Walking a nanobody through substitutions against a bacterial sigma-70-like protein

The target is an RNA polymerase sigma-70 ECF-like HTH domain-containing protein from Eubacteriales (possibly only one domain of it): MNDALNTKILLTLYKRIPEEIRRNEKKVLKIASRSFYGYGAAETMKTYEKIIDMNDEKIRLINLKLLIDKAFNLLVSEDMRVIIMRFIKGLTFQEMADELDVSIRQVFRLYDTAITSFTTQLEYLKFPQEKIAAEFGDLMIYKETCFRLSNEYGVMD
The binder is a nanobody, numbered like the target straight along the chain shown, and this starting sequence is the first working design: QVQLQESGGGLVQAGDSLRLSCTTSGSAFGSKSVGWFRQAPGEEREFGASITNGSKTEYADSVKGRFTISRDNAKNTVYLQMNSLKAEDTAVYYCAAPDKKSDKGPGDQFYWGQGTQVTVSS

Predicted complex (target, then binder):
Amino acid sequence: MNDALNTKILLTLYKRIPEEIRRNEKKVLKIASRSFYGYGAAETMKTYEKIIDMNDEKIRLINLKLLIDKAFNLLVSEDMRVIIMRFIKGLTFQEMADELDVSIRQVFRLYDTAITSFTTQLEYLKFPQEKIAAEFGDLMIYKETCFRLSNEYGVMD
Amino acid sequence: QVQLQESGGGLVQAGDSLRLSCTTSGSAFGSKSVGWFRQAPGEEREFGASITNGSKTEYADSVKGRFTISRDNAKNTVYLQMNSLKAEDTAVYYCAAPDKKSDKGPGDQFYWGQGTQVTVSS
């Protein structure tokens, strides 16, 4: 558990955050429109509770994206490039080696450096690994990303 | 390679229970995390629950407390026990396992089952 797991989770989910926000907004509108044509006070109260919870989730997704954006913007150019290639463009390590014209061994070193740099910026922003999990760990996108990475890193156990 | 097959879907009434099974073949089952996703008509597929190779579980908020995921490694099977079913649980339920990553891009590949329909009537 010593390899900045939550940094990798955040970077993996980052490009999915805007779509998750849009998905949340779409669901809120759907639920709200059906409740407008729906039944009595008890069903209406359950609907308001769902909408409040989903709006809270949306705000937390926005705050998570802002945190990642801030940490990203604090990186030196080389570390930023490595993260974009790996997590935004989705390149394999071999594809990164080809694009950078370096050995695959050097790509792993650049990757490890970039992950460490991003983790350091999160700590500077007052988000060490434990706080990230405490603040964001119950978001569905976070839980799904943990599952997505679970066979790769073995750290979910 | 891993093959996943869901079973146990059907038509039930609101408040009923139903147990889904996901049986695997091919590679060693006990070393893989398995999850359940669901897709309602006109919606995107969404995460429901997961269980790791060490039996740690996670649940989406919408099913937490009502659904229980478990595994029987001797039978290469993961179960989703669904209690207190609601009309909003109506969906095709898919089991999935993440593909192991080494020199491939991050996090996009799953092995998927074919899906099993669950319909909850009021």
Every structure here is a computed model, and every effect reported rests on how a structure prediction model rated the interface; nothing was measured.

The P98V/K101V/F110E design looked, by prediction, like a worse binder than the working design. P98 and F110 sit in CDR3. In the working design P98 packed on the target's F147, R148 and N151 and made a backbone H-bond to N151, while F110 packed on F147 and R148. K101 had no lasting contact. The variant could not be placed with confidence, so its new contacts are unknown. One plausible reason is that E110 put a charge where an aromatic ring had met F147. The working design stayed as it was.

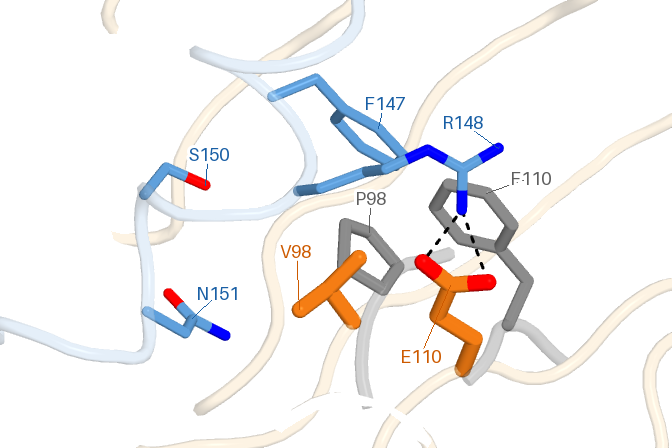
P98V and F110E near target residues F147, R148, S150 and N151, with the old side chains in gray, the new ones in orange and the target in blue. In every panel, a dashed line is a polar contact in that particular model; the text follows the consensus of the predictions, so the two can differ.

Next came the K32Q/G35L/K104H design. Predicted verdict: a severely impaired binder. None of the three original residues did much: in CDR1, K32 brushed the target's N151 and G35 brushed F147, and in CDR3, K104 lightly met R86 and T92. Contacts this slight do not explain so large a drop. Leucine's bulk at a position that had no side chain may have contributed. The working design was kept.

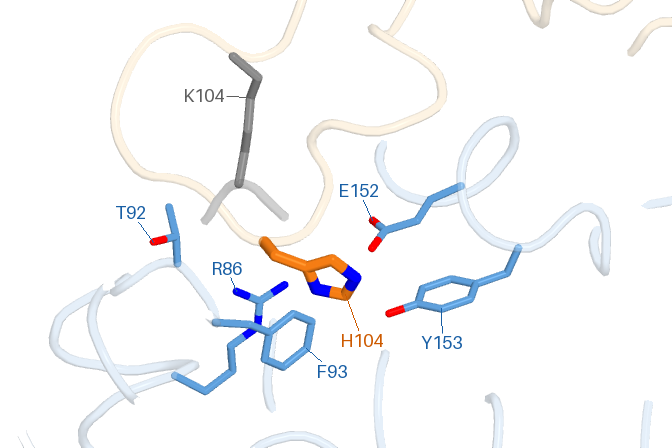
K104H, laid onto the earlier design's pose, near target residues R86, T92, F93 and E152.

For G35Y/A96Y/D103Y, predicted binding to the target was far lower. D103, in CDR3, had used its side chain to H-bond to the backbone of the target's F93 and Q94, and it also packed on F93. G35 and A96 only grazed F147. The model gave no reliable position for the new tyrosines. Two large rings replacing two of the smallest residues probably crowded the area around F147. None of the three was carried forward.

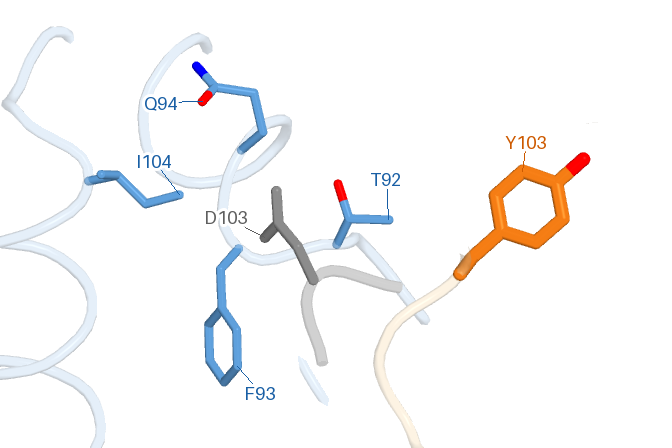
D103Y, laid onto the earlier design's pose, near target residues T92, F93, Q94 and I104.

The G35Q/F110L design looked like a much worse binder than the working design, again by prediction. F110 had packed on the target's F147 and R148. Leucine is still hydrophobic, but it is smaller and has no ring, which may have weakened that packing. G35Q changed at the same time, so the loss cannot be pinned on either substitution. The working design was unchanged.

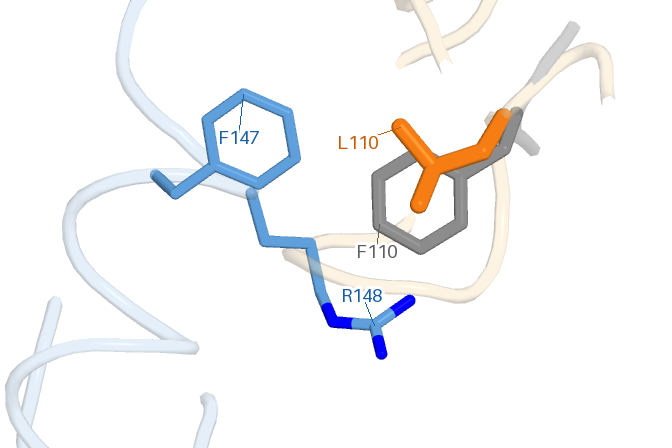
F110L, laid onto the earlier design's pose, near target residues F147 and R148.

The S33T/K101V/D103R design followed. Predicted verdict: a severely impaired binder. S33, in CDR1, had packed on the target's F147, H-bonded to S150 and made a backbone H-bond to N151. Threonine keeps serine's hydroxyl, so its extra methyl group may have been too much in a closely contacted spot. D103R also gave up the aspartate's H-bonds to the backbone of F93 and Q94, and the two effects cannot be separated. These substitutions were dropped.

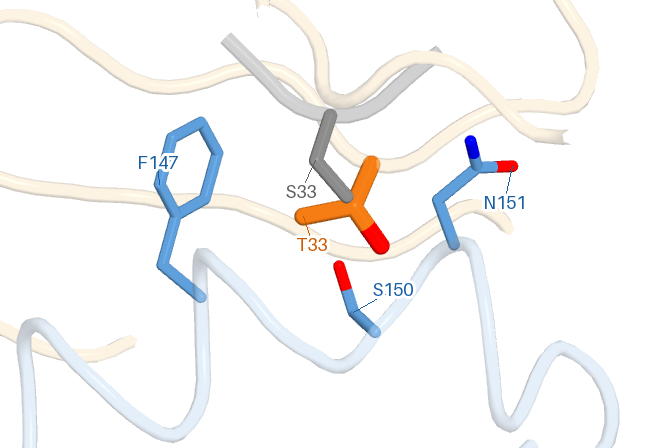
S33T near target residues F147, S150 and N151.

For G35E/P106D/D108E, predicted binding to the target was far lower. P106, in CDR3, had packed on the target's R86 and F87, and nearby D108 had touched R148 lightly. On charge alone, acids near these arginines should have been tolerable. A likelier problem is E35, which would bring a charge towards the hydrophobic F147. The model offered no dependable pose to check this, and the working design stood.

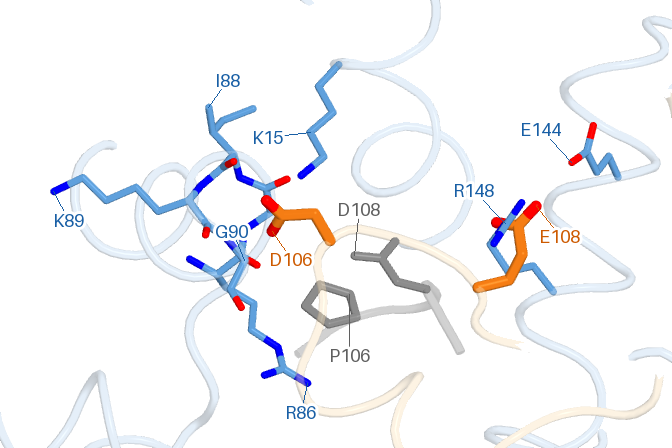
P106D and D108E, laid onto the earlier design's pose, near target residues R86, F87, E144 and R148.

The G54E/F110W design looked, in the model, like a much worse binder than the working design. G54, in CDR2, had made a backbone H-bond to the target's D157, and F110 had packed on F147 and R148. Tryptophan keeps the aromatic character, so polarity is not the obvious fault there. Both substitutions added bulk, which may not have fitted. Neither was kept.

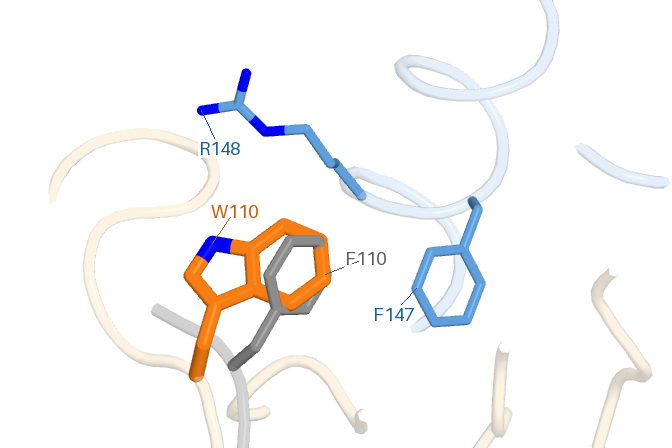
F110W near target residues F147 and R148.

Then came the P98A/F110Y design. Predicted verdict: a severely impaired binder. Both changes look mild: alanine is small and uncharged, and tyrosine is phenylalanine with a hydroxyl. Yet P98 had both packed on the target's F147, R148 and N151 and made a backbone H-bond to N151. Losing proline's rigid ring may have loosened this part of CDR3. The working design remained in place.

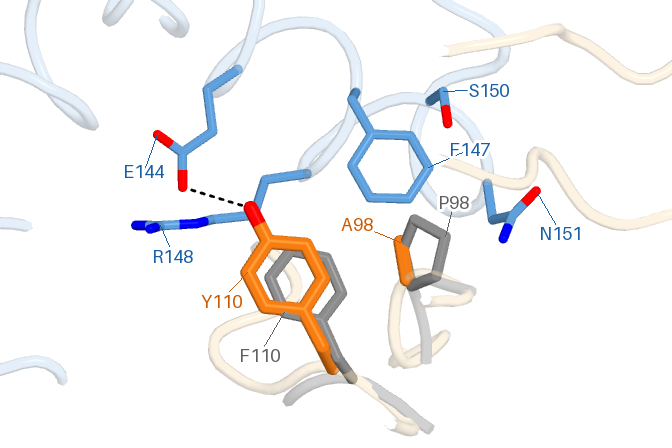
P98A and F110Y near target residues E144, F147, R148 and N151.

For G54S/A96V/P106D, predicted binding to the target was lower. G54 had made its backbone H-bond to the target's D157, A96 had grazed F147, and P106 had packed on R86 and F87. The contacts do not settle why the design lost ground, since an aspartate beside R86 should suit that residue's charge. The substitutions were not adopted.

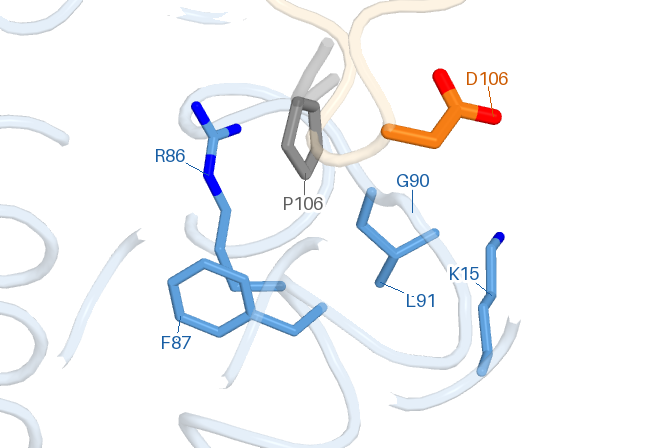
P106D near target residues K15, R86, F87 and G90.

The N53K/P98Y/K104W design looked like a far worse binder than the working design, according to the prediction. N53, in CDR2, had only brushed the target's D157, where a lysine might have been welcome. In CDR3, however, P98 and K104 both became large aromatic residues, and the loop may not have had room for them. No confident arrangement emerged, and the working design was retained.

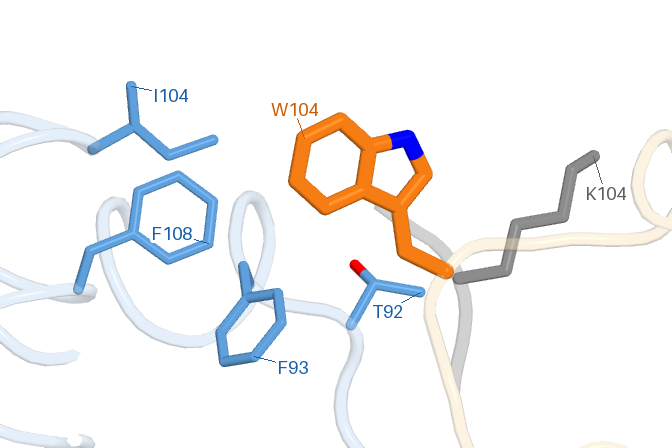
K104W near target residues T92, F93, I104 and F108.

The S33Q/G54K design was next. Predicted verdict: a severely impaired binder. K54 placed a positive charge near the target's D157, which sounds favorable, but any such benefit did not rescue the design. Glutamine is considerably longer than serine and may not have fitted where S33 met F147, S150 and N151. Nothing was carried forward.

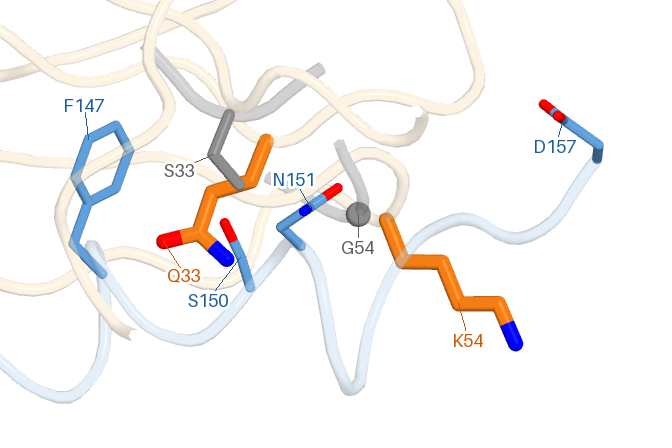
S33Q and G54K near target residues F147, S150, N151 and D157.

For V34P/D103E, predicted binding to the target was far lower. Glutamate keeps D103's charge but is longer, and D103 had been H-bonded to the backbone of the target's F93 and Q94. V34 had only grazed F147. Proline restricts the backbone, so P34 may have disturbed CDR1 right beside S33. The working design was still the starting one.

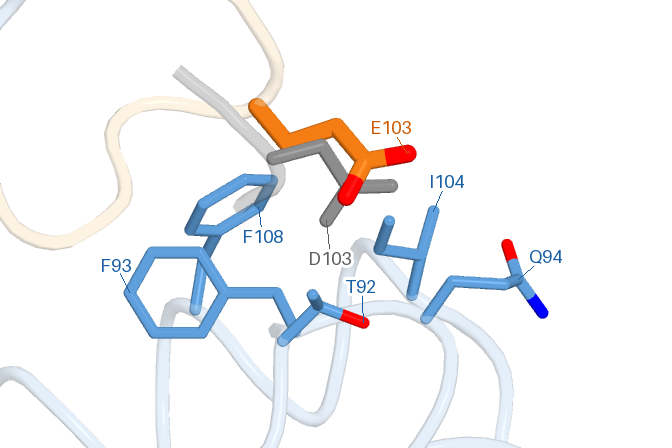
D103E near target residues T92, F93, Q94 and F108.

The E58I/D103R/P106G design looked, by prediction, like a better binder than the working design. In CDR2, E58 had barely reached the target's K143, whereas I58 packed on it, probably because isoleucine can rest against the hydrophobic part of lysine's side chain. The other changes gave up contacts: R103 only skimmed G90, L91 and T92, G106 only skimmed T12 and R86, and T52 no longer packed on M156. D103R had also appeared in a much weaker design, so its effect may depend on its companions. All three substitutions were carried forward.

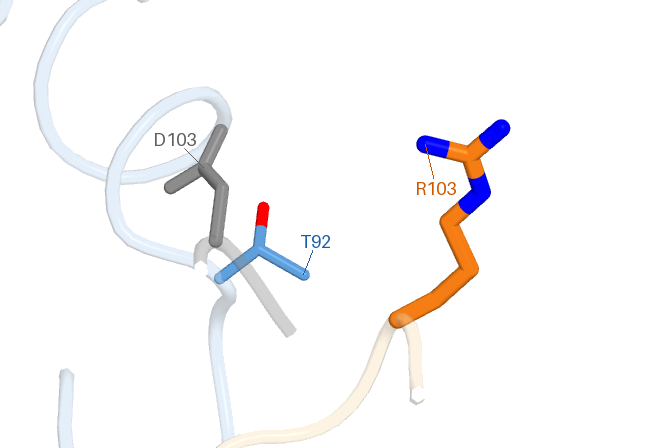
D103R, with the old binder laid onto the new pose, near target residue T92.

The K100S/G107R design built on that one. Predicted verdict: an improved binder. G107, in CDR3, had offered a backbone H-bond to the target's R148. R107 instead used its side chain to H-bond to the backbone of G90, pack on T92 and form a salt bridge with E95. Opposite charges make that last contact a sensible source of the gain. K100 stopped packing on N151, and S100 only brushed E152. Elsewhere, G106 gained a backbone H-bond to R86 and D108 a salt bridge with R148. Both substitutions joined the working design.

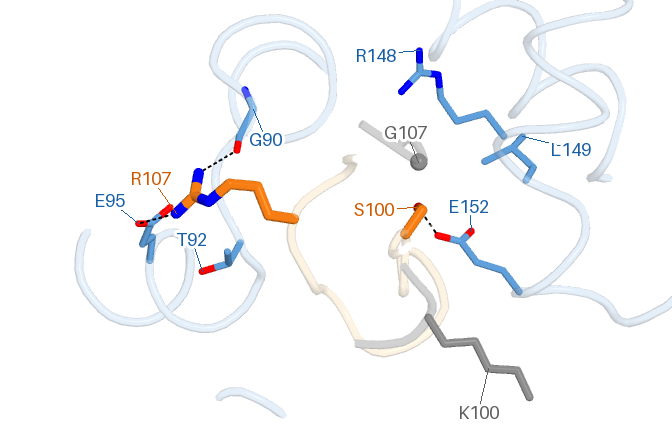
G107R and K100S, with the old binder laid onto the new pose, near target residues G90, T92, E95 and E152.

For I58F/K101R, predicted binding to the target was lower. I58 had packed on the target's K143, but F58 only touched it lightly, perhaps because the larger, flat ring suited the spot less well. K101 lost its faint contacts with R86 and E152, and S33 lost an H-bond to N151. A96 did gain packing on F147, without making up the difference. The working design kept I58 and K101.

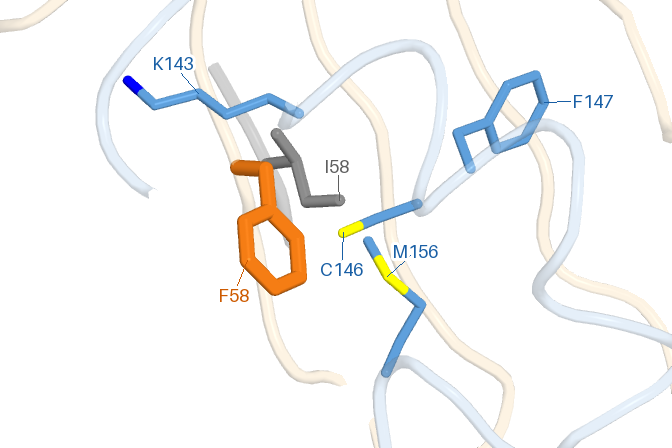
I58F near target residues K143, C146, F147 and M156.

The K104F/D108Q design looked, in the model, like neither a better nor a worse binder than the working design. D108 had formed salt bridges with the target's R16 and R148 and packed on R148. Q108, which is uncharged, only skimmed T12 and R86. F104 touched F93 and F108 as lightly as K104 had. The contacts do not explain why losing two salt bridges cost so little. The substitutions were not adopted.

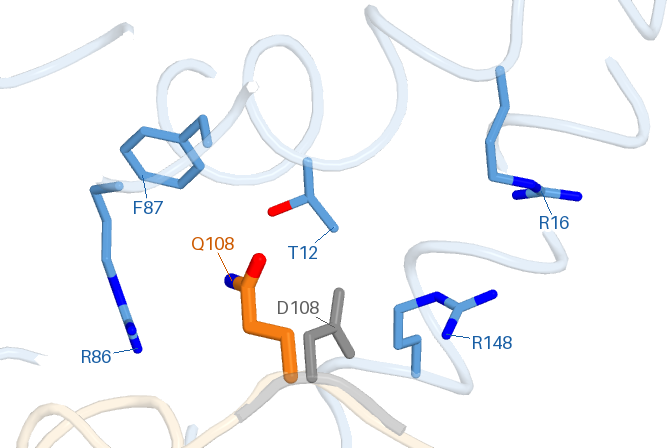
D108Q near target residues T12, R16, R86 and R148.

The S33D/A96S/S100T design came after it. Predicted verdict: a severely impaired binder. S33 had by now been packing on the target's F147 and H-bonding to both S150 and N151. Aspartate is close to serine in size but carries a charge, which probably sat poorly against F147. A96 and S100 had made only faint contacts. The working design was left alone.

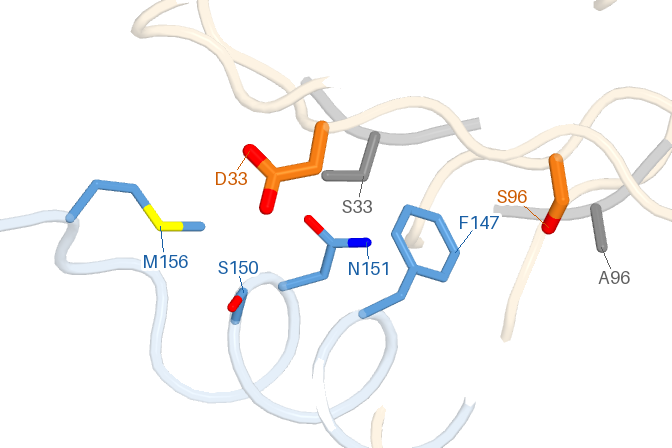
S33D and A96S near target residues F147, S150, N151 and M156.

For S33T/A96Y/S100G, predicted binding to the target was far lower. Threonine kept the hydroxyl at position 33, and S100 had only brushed the target's E152. Positions 33 and 96 both gained bulk near F147, and crowding there is a reasonable suspicion, though the model gave no firm pose to confirm it. None of the three was retained.

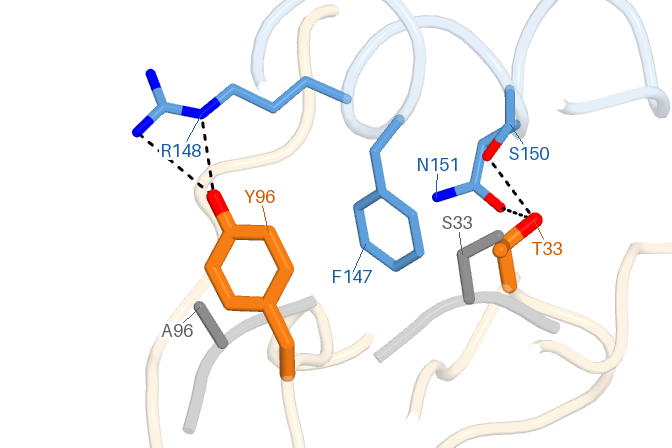
S33T and A96Y near target residues F147, R148, S150 and N151.

The best design overall was therefore the one carrying E58I, K100S, D103R, P106G and G107R. It was predicted to be a far better binder than the start, with an interface modelled at moderate confidence: QVQLQESGGGLVQAGDSLRLSCTTSGSAFGSKSVGWFRQAPGEEREFGASITNGSKTIYADSVKGRFTISRDNAKNTVYLQMNSLKAEDTAVYYCAAPDSKSRKGGRDQFYWGQGTQVTVSS

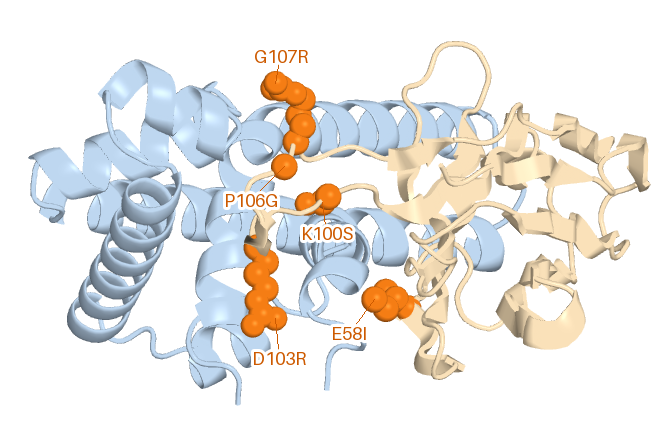
The whole final complex, with the target in pale blue, the binder in pale orange, and the side chains of I58, S100, R103, G106 and R107 as orange spheres.

What do the predictions favor in a binder for this target? The center is the helix residue F147, with R148, S150 and N151 around it. There they favor keeping a small hydroxyl residue, S33, along with P98 and the aromatic F110: every design that changed one of these was predicted worse, even when the replacement was similar. Glycine at 35 and 54 and alanine at 96 also look best left alone, and added bulk is the main thing to avoid, although partner substitutions always clouded the picture.

At the edges, charge and shape matter more. Position 58 appears to want isoleucine, which packs on K143, rather than glutamate or phenylalanine. Position 107 suits a long, positive side chain that can reach E95 and the backbone of G90. The target's K27, K30 and K143 are met by the binder's E46, E43 and D61, sensible pairings that were never tested by substitution. An acid at 108 can pair with R16 and R148, yet seems dispensable. R103 and G106 belong to the best design, but their separate contributions remain unknown.